The surface that the binder covered was mostly helical, with exposed leucine and isoleucine side chains set among polar and charged ones. It belonged to a SAP domain-containing protein from Echinostomatoidea, possibly represented here by a single domain, and the binder was a nanobody of 125 residues. All structures and binding effects described here were predicted by computation, and none was measured at the bench.

Target sequence: MNRGSDFEEYRALILRCKRPAELDKLIKSTDLPRGGLKQDLQLRLISYLDQEPPDAFLNSLNDLLLRQKNSADCSRLSPAE

Starting nanobody: QVQLVESGGGVVQPGRSLRLSCAASGSNFIVYDMGWYRQAPGKQRELVASINWHIGKTNYADSVKGRFTISRDNSKNTMYLQMNSLKPEDTAVYYCYATIYYTEGGELLTRSDYWGQGTQVTVSS

In silico complex, binder last:
């Protein structure tokens, strides 16, 4: 029921996150292990998301999503690849 | 690119044990989930057991709880199914299933699903 498009956007957000500090903030809101490479953190967070996460975690993701959307608006003015 | 290689099937008598293995091989990937499905003749394929690779959560079909144990070895990208107290109704082809993420330059890319070719388990006197 709650594995729809909202969670797909959150998964994409975690996968595209370029800032280790944001991944650290997210994982500190959980009981998950904190060590490892960036991709280890990303996969733990996505696994956590897929296992009925608490509202506090979803709120943290939504806050990150809103910050990323505001940045993306500015980056669309530069079509350089 | 990623291949799943099952092993460990065979013919055994009721009450005996088998251990299945499934190794994910290839380059530039990380396992996300793995599991075992089985299909008996004339029946639909059913989940037997699964394990999330990163947080270790397991799930079992009711018919195998207490008899089967799924486990993983992260260093080998291999999962195992220990099947104890086997019954004739456990006779089926057992399929390894995996979800993986492709990687490049330390980044996670696309997510893909793979099936093994199956290994036969036959429990009969």
């Amino acid at each position: 029921m709650n594995r729809g498009s909202d969670f797909e956007e959150y998964r994409a957000l975690i996968l595209r996150c370029k800032r280790p500090a944001e991944l650290d903030k997210l994982i500190k809101s959980t009981d998950l292990p904190r060590g490892g490479l960036k991709q280890d953190l990303q996969l733990r967070l996505i696994s956590y998301l897929d296992q009925e996460p608490p509202d506090a975690f979803l709120n943290s993701l939504n806050d990150l999503l809103l910050r990323q959307k505001n940045s993306a608006d500015c980056s669309r003015l530069s079509p350089a690849e | 690119q990623v291949q799943l290689v099952e092993s460990g099937g065979g013919v055994v008598q009721p009450g005996r044990s088998l251990r299945l293995s499934c190794a994910a091989s290839g380059s530039n990937f990380i396992v996300y989930d793995m599991g075992w499905y089985r299909q008996a003749p004339g029946k639909q394929r059913e989940l037997v057991a699964s394990i999330n690779w990163h947080i270790g959560k397991t799930n079992y079909a009711d018919s195998v709880k207490g008899r089967f144990t799924i486990s993983r070895d992260n260093s080998k990208n291999t999962m195992y199914l220990q099947m104890n107290s086997l019954k004739p109704e456990d006779t089926a082809v057992y399929y390894c299933y995996a979800t993986i993420y492709y990687t490049e330059g330390g980044e996670l890319l696309t997510r893909s699903d793979y099936w093994g070719q199956g290994t036969q388990v036959t429990v009969s006197s």

Residues were numbered sequentially along each chain, not by an antibody scheme. At the start, the nanobody's three binding loops, CDR1, CDR2 and CDR3, converged on target Leu43. CDR1 and CDR2 also covered the target from Ile46 to Gln51, while CDR3 reached target Leu15 and Lys38. Each design was made from, and compared with, the best one so far, called the reference.

Changing binder Ile30 to Val left the score about level with the starting reference. In CDR1, isoleucine had rested against target Gln39 and Leu43. Valine, shorter by one carbon, kept only Leu43, which suggested that the Gln39 contact contributed little. Ile30 was retained.

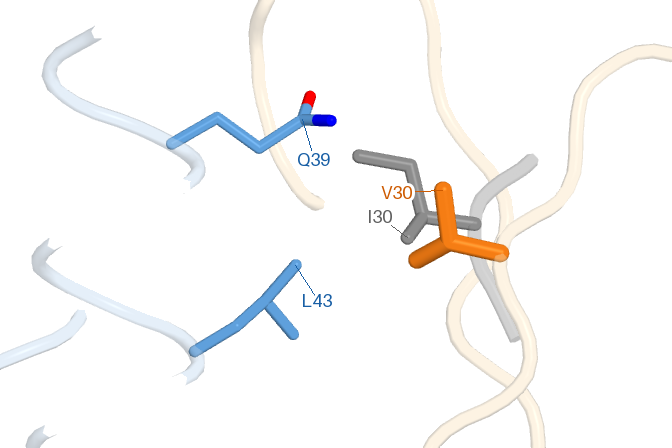
Binder Ile30 to Val, with the old side chain in gray, the new one in orange, and target Gln39 and Leu43 in blue. Dashes in these pictures mark polar contacts in a single prediction; the description keeps to bonds found in a majority of the models.

With Ile30 to His and Arg111 to Asp together, computed binding went down sharply. Arg111 in CDR3 had sat near target Arg11, so a negative charge might have been expected to relieve repulsion, while histidine put a polar ring where isoleucine had met target Leu43. Neither new residue could be placed reliably, and the loss could not be divided between them.

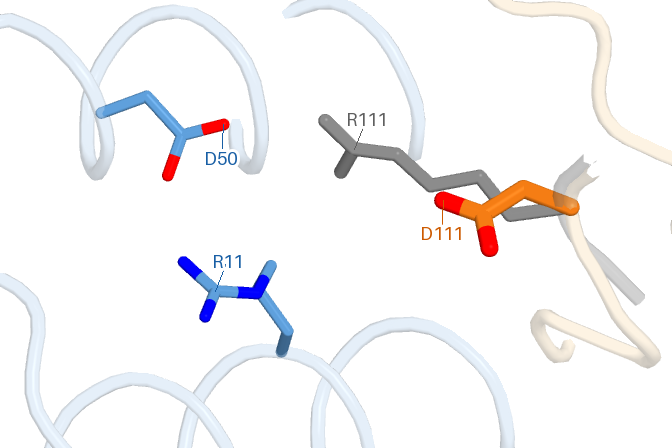
Binder Arg111 to Asp, laid onto the earlier design's pose, with target Arg11 and Asp50.

Asn52 to Arg, in CDR2, scored below the reference. The short asparagine amide had formed a hydrogen bond with target Ser47. A long, charged arginine probably could not reproduce that close geometry, although its own position was uncertain.

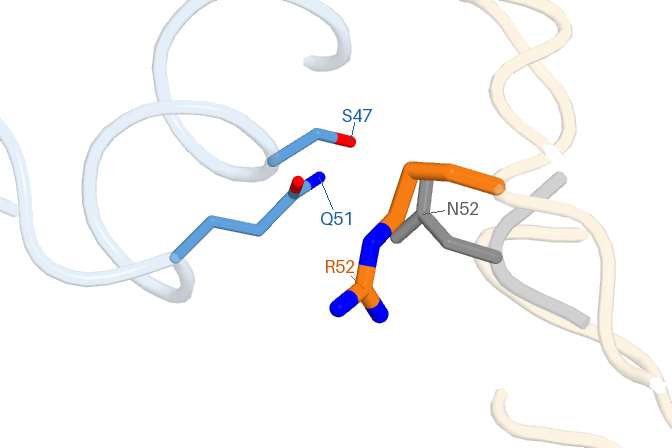
Binder Asn52 to Arg, with target Ser47 and Gln51.

Ile55 to Phe, in the same loop, was predicted to diminish binding. Isoleucine had fitted against target Leu32, Ser47 and Gln51. No dependable arrangement emerged for phenylalanine, which is also hydrophobic but whose broad, rigid ring may have been too large for the space.

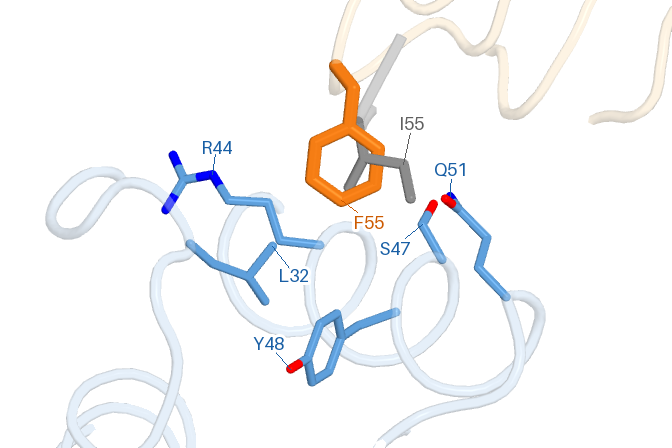
Binder Ile55 to Phe, with target Leu32, Arg44, Ser47, Tyr48 and Gln51.

Substituting Lys57 to Gln made no appreciable difference to predicted affinity. Both side chains lay against target Gln51, so this CDR2 contact apparently did not require a positive charge. The reference kept its lysine.

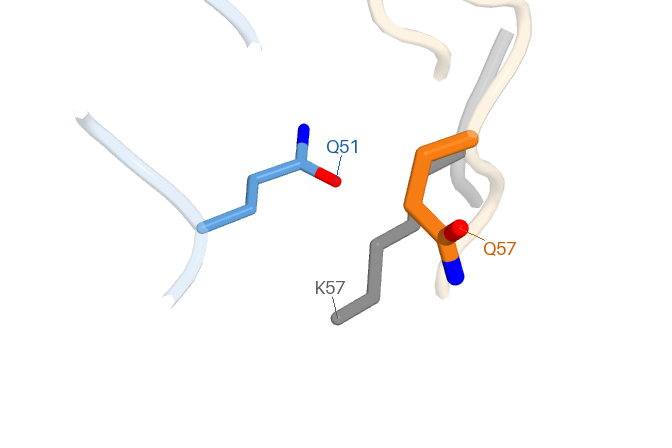
Binder Lys57 to Gln, beside target Gln51.

The design combining Tyr32 to Glu with Arg111 to Tyr was far inferior by the score. Tyr32 in CDR1 had covered target Ile46 and Ser47 and hydrogen-bonded to Asp50, while Arg111 had been near target Arg11. Glutamate may have been repelled by Asp50, but neither replacement had a trustworthy pose, and either could have caused the drop.

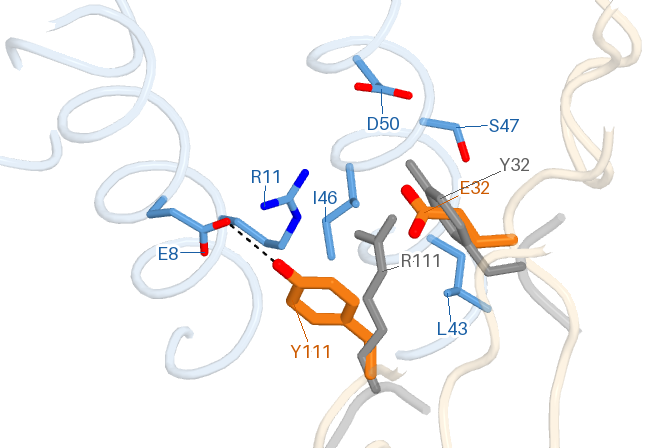
Binder Tyr32 to Glu and Arg111 to Tyr, with target Glu8, Arg11, Leu43, Ile46, Ser47 and Asp50.

Predicted affinity decreased with Tyr101 to Val. This CDR3 tyrosine had spanned target Leu15 and Leu43, laying its ring across nonpolar surface. Where valine would sit was unclear, but it plausibly lacked the reach to cover the same patch.

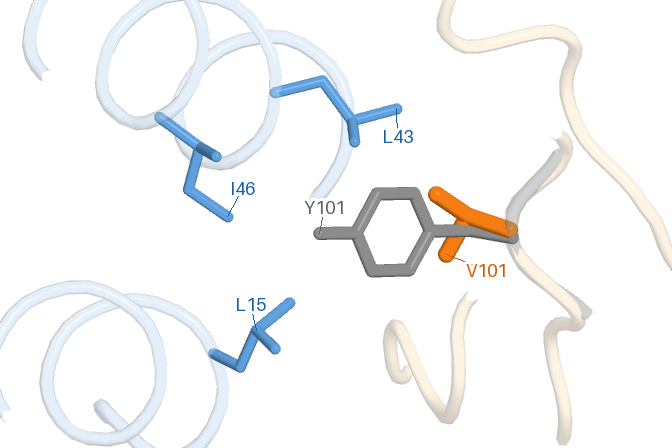
Binder Tyr101 to Val, laid onto the earlier design's pose, with target Leu15, Leu43 and Ile46.

Leu108 to Phe scored about the same as the reference. Phenylalanine met the same target residues as leucine, namely Leu15, Gln39, Gln42 and Leu43, and the backbone of binder Gly106 gained a hydrogen bond to Gln39. This CDR3 site seemed to accept a larger hydrophobic group without rewarding it, and Leu108 stayed.

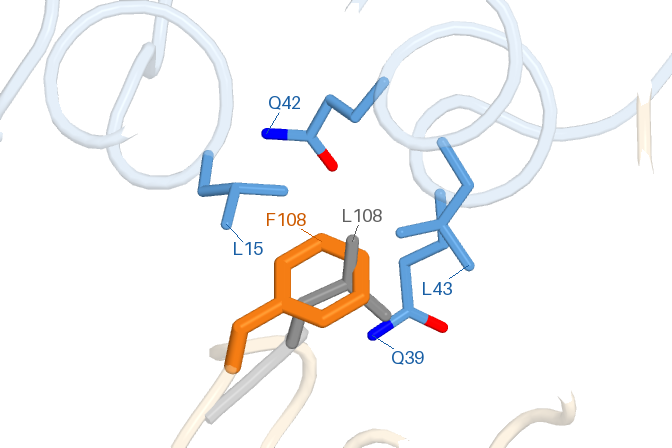
Binder Leu108 to Phe, with target Leu15, Gln39, Gln42 and Leu43.

Computed binding went down with Ile30 to Pro. Isoleucine's contacts with target Gln39 and Leu43 gave way to an uncertain placement. Proline restricts the backbone and lacks an amide hydrogen, so it may have disturbed the shape of CDR1 in a way that valine had not.

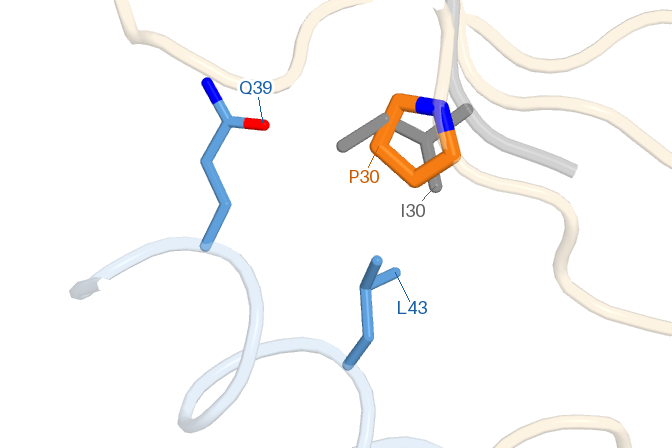
Binder Ile30 to Pro, with target Gln39 and Leu43.

Ile30 to Thr left computed binding essentially unchanged and was not adopted. Like valine, threonine stayed against target Leu43 and lost Gln39. Isoleucine, valine and threonine all branch at the first side-chain carbon, and that shared shape may have mattered more than strict hydrophobicity.

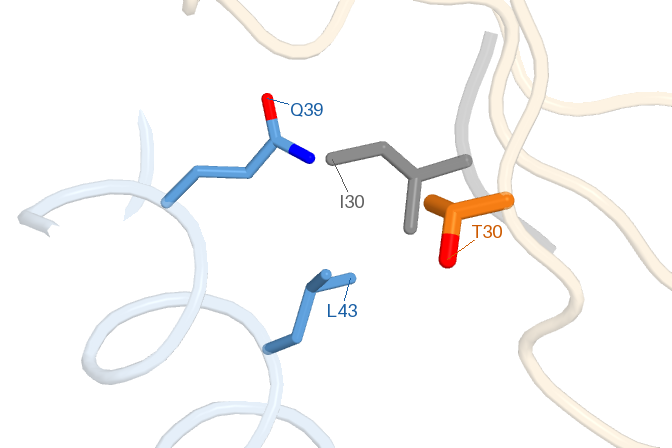
Binder Ile30 to Thr, with target Gln39 and Leu43.

Pairing Tyr101 to Asn with Leu108 to Phe gave a design that scored far below the reference. Both original residues had touched target Leu15 and Leu43, and neither replacement was located with confidence. Because Phe108 alone had been neutral, the likelier cause was the small, polar asparagine facing those leucines, though a joint effect remained possible.

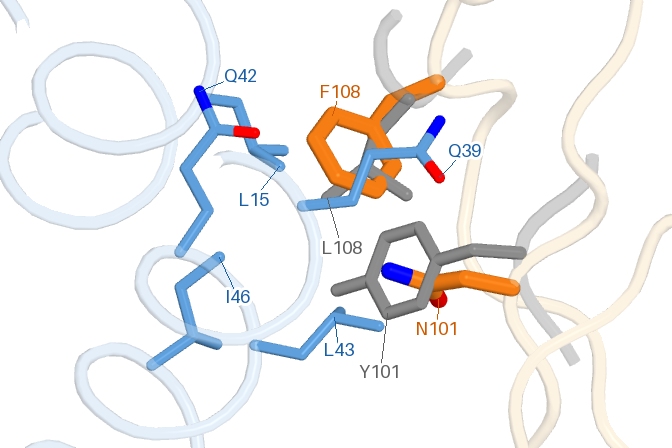
Binder Tyr101 to Asn and Leu108 to Phe, with target Leu15, Gln39, Gln42, Leu43 and Ile46.

Trp53 to Phe was predicted to boost binding, and this design became the reference. Neither aromatic residue at this CDR2 position touched the target consistently, so direct contacts did not explain the gain. In the new reference, binder Arg111 formed a salt bridge with target Asp50, and binder Tyr32 also reached target Leu43 and hydrogen-bonded to the backbone of target Ile46.

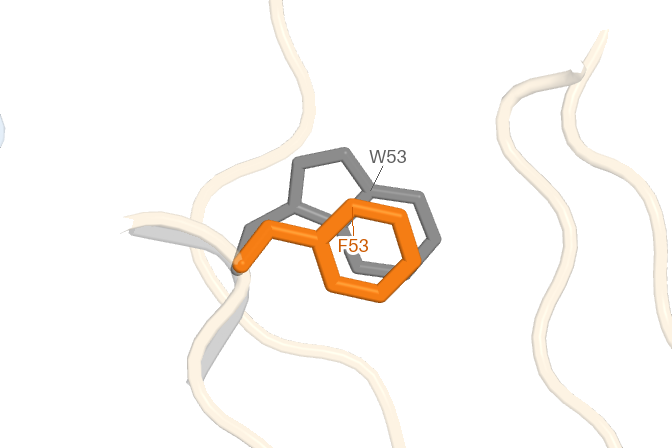
Binder Trp53 to Phe, with no target residue near enough to be drawn.

Added to Phe53, the substitutions His54 to Phe and Lys57 to His were inferior by the score. Phe54 lay against target Leu43 and Arg44 as histidine had, and His57 kept the contact with target Gln51 while adding a hydrogen bond to it. With every partner preserved, the contacts offered no clear reason for the decline.

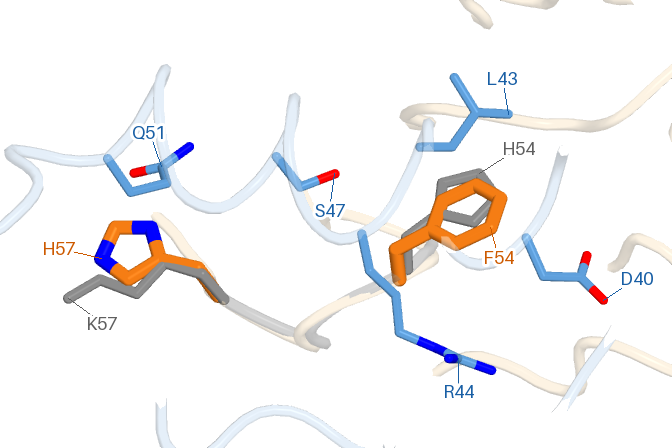
Binder His54 to Phe and Lys57 to His, with target Asp40, Leu43, Arg44, Ser47 and Gln51.

Predicted affinity decreased greatly with Asn52 to Tyr and Arg111 to Gly. Tyrosine leaned on target Ser47 and Gln51 but lacked asparagine's hydrogen bond to Ser47. Glycine removed the like charge near target Arg11, and with it the salt bridge to target Asp50. Elsewhere, binder Ile55 left target Leu32, while binder His54 and Tyr101 gained target Asp40 and Ile46, respectively. The lost polar interactions may have outweighed the added packing.

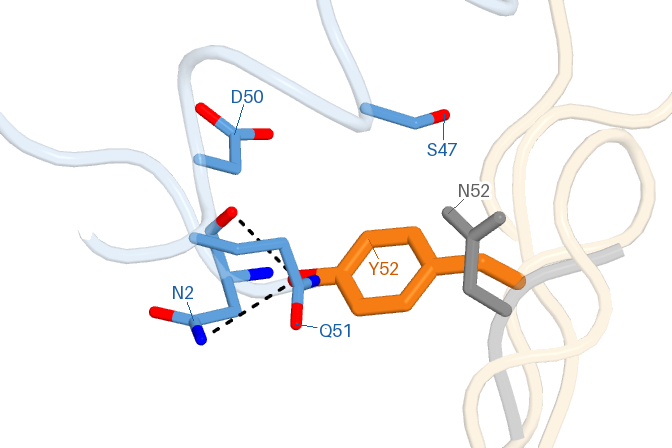
Binder Asn52 to Tyr, with target Asn2, Ser47, Asp50 and Gln51.

Tyr32 to Thr together with His54 to Leu scored far below the reference. Tyr32 had covered target Leu43, Ile46 and Ser47, with hydrogen bonds to Ile46 and Asp50, and His54 had met target Leu43 and Arg44. Removing both rings may have left this helix poorly covered, but the new side chains were too uncertainly placed to tell.

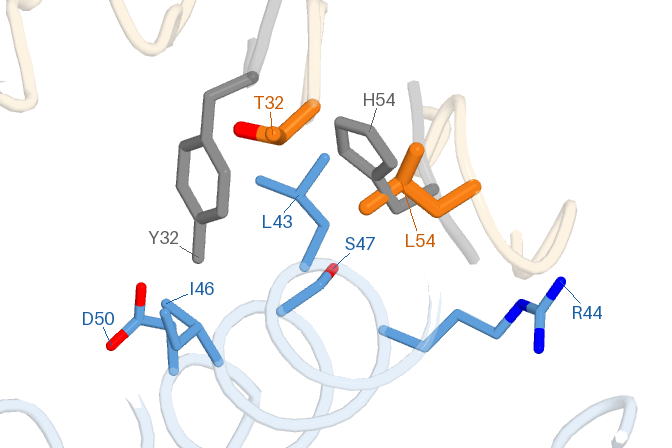
Binder Tyr32 to Thr and His54 to Leu, with target Leu43, Arg44, Ile46, Ser47 and Asp50.

With Tyr32 to Ile, computed binding went up, and Ile32 joined Phe53 in the reference. Isoleucine gave up tyrosine's hydrogen bonds and only grazed target Leu43, Ser47 and Asp50, so its own contacts did not account for the gain. Binder Ile55 now reached target Arg44, the binder's Gly106 backbone bonded to target Gln39, and binder Asp33 came near the like-charged target Asp50. Binder Ile30, His54 and Tyr101 lost target Gln39, Arg44 and Leu43, respectively. A compact hydrophobic residue may have let the loops settle more favorably overall.

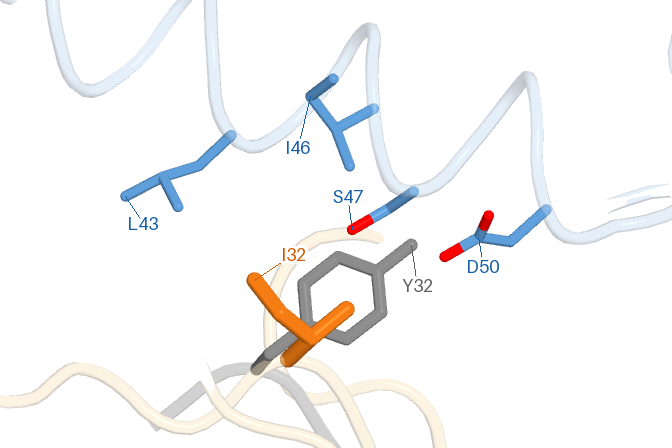
Binder Tyr32 to Ile, with target Leu43, Ile46, Ser47 and Asp50.

Taking Ile32 to Thr was predicted to diminish binding. Threonine brushed target Leu43 but no longer reached Ser47 or Asp50. Binder Ile30 regained target Gln39 and binder Tyr101 picked up target Ile46, without making up the difference. Threonine was perhaps too small or too polar here, and Ile32 remained.

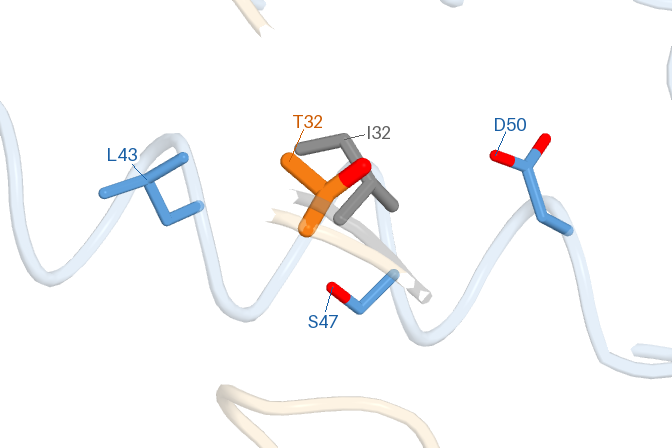
Binder Ile32 to Thr, with target Leu43, Ser47 and Asp50.

A design with Asn52 to Tyr and Arg111 to Gln was far inferior by the score. Tyrosine lay across target Ser47, Asp50 and Gln51, hydrogen-bonding to Asp50 instead of Ser47. Glutamine kept neither arginine's packing against target Arg11 nor its salt bridge to Asp50. Binder Tyr101 gained target Ile46, and binder Asp33 was no longer close to Asp50. Losing the Ser47 bond or the salt bridge could again have been responsible, but the substitutions were not tested separately.

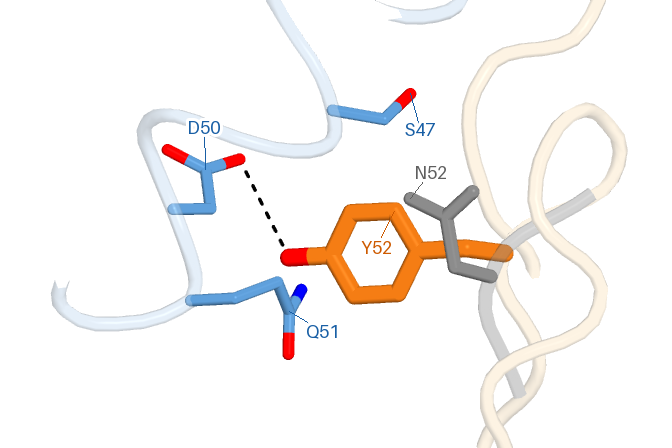
Binder Asn52 to Tyr, with target Ser47, Asp50 and Gln51.

Predicted affinity increased with Asp33 to Ala in CDR1 and Gly56 to Asp in CDR2, and both were kept. Alanine removed a negative charge that had sat near target Asp50, and binder Tyr97 gained a contact with target Met1. Neither new residue touched the target steadily, nor had Gly56. Relief of repulsion was a reasonable explanation, although an indirect effect of Asp56 could not be excluded.

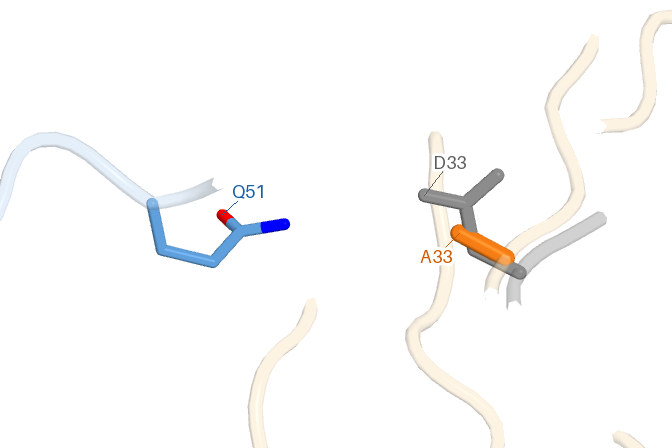
Binder Asp33 to Ala, with target Gln51.

That design was the best overall, carrying Tyr32 to Ile, Asp33 to Ala, Trp53 to Phe and Gly56 to Asp. It scored far above the starting nanobody, and its interface was predicted with moderate confidence.

Final nanobody: QVQLVESGGGVVQPGRSLRLSCAASGSNFIVIAMGWYRQAPGKQRELVASINFHIDKTNYADSVKGRFTISRDNSKNTMYLQMNSLKPEDTAVYYCYATIYYTEGGELLTRSDYWGQGTQVTVSS

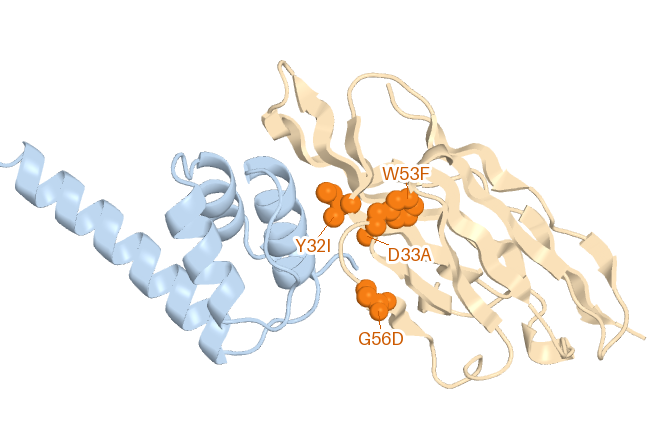
The whole final complex, with the target in pale blue, the binder in pale orange and side chains that differ from the start as orange spheres.

The predictions favored a binder that covered target Leu15, Leu32 and Leu43 with nonpolar or ring-shaped side chains. Binder Ile30, His54, Ile55, Tyr101 and Leu108 did this in the final model. Position 30 accepted isoleucine, valine or threonine, and position 108 leucine or phenylalanine. Isoleucine was preferred to phenylalanine at 55, and tyrosine to valine at 101.

Polar partners surrounded that patch. Binder Asn52, Asn59 and the Gly106 backbone hydrogen-bonded to target Ser47, Gln51 and Gln39, respectively, while binder Glu107 and Arg111 formed salt bridges with target Lys38 and Asp50. The predictions favored keeping the short amide at 52 and, less certainly, arginine at 111, which was only ever replaced alongside another residue. They disfavored proline at 30, threonine at 32 and possibly an acidic side chain close to target Asp50.

The predicted gains came from binder residues with little or no direct contact: a medium-sized hydrophobic side chain at 32, a smaller aromatic at 53, and Ala33 with Asp56. Against this surface, the predictions favored preserving the central packing and adjusting its neighbors, while an extra hydrogen bond was no assurance of a better design.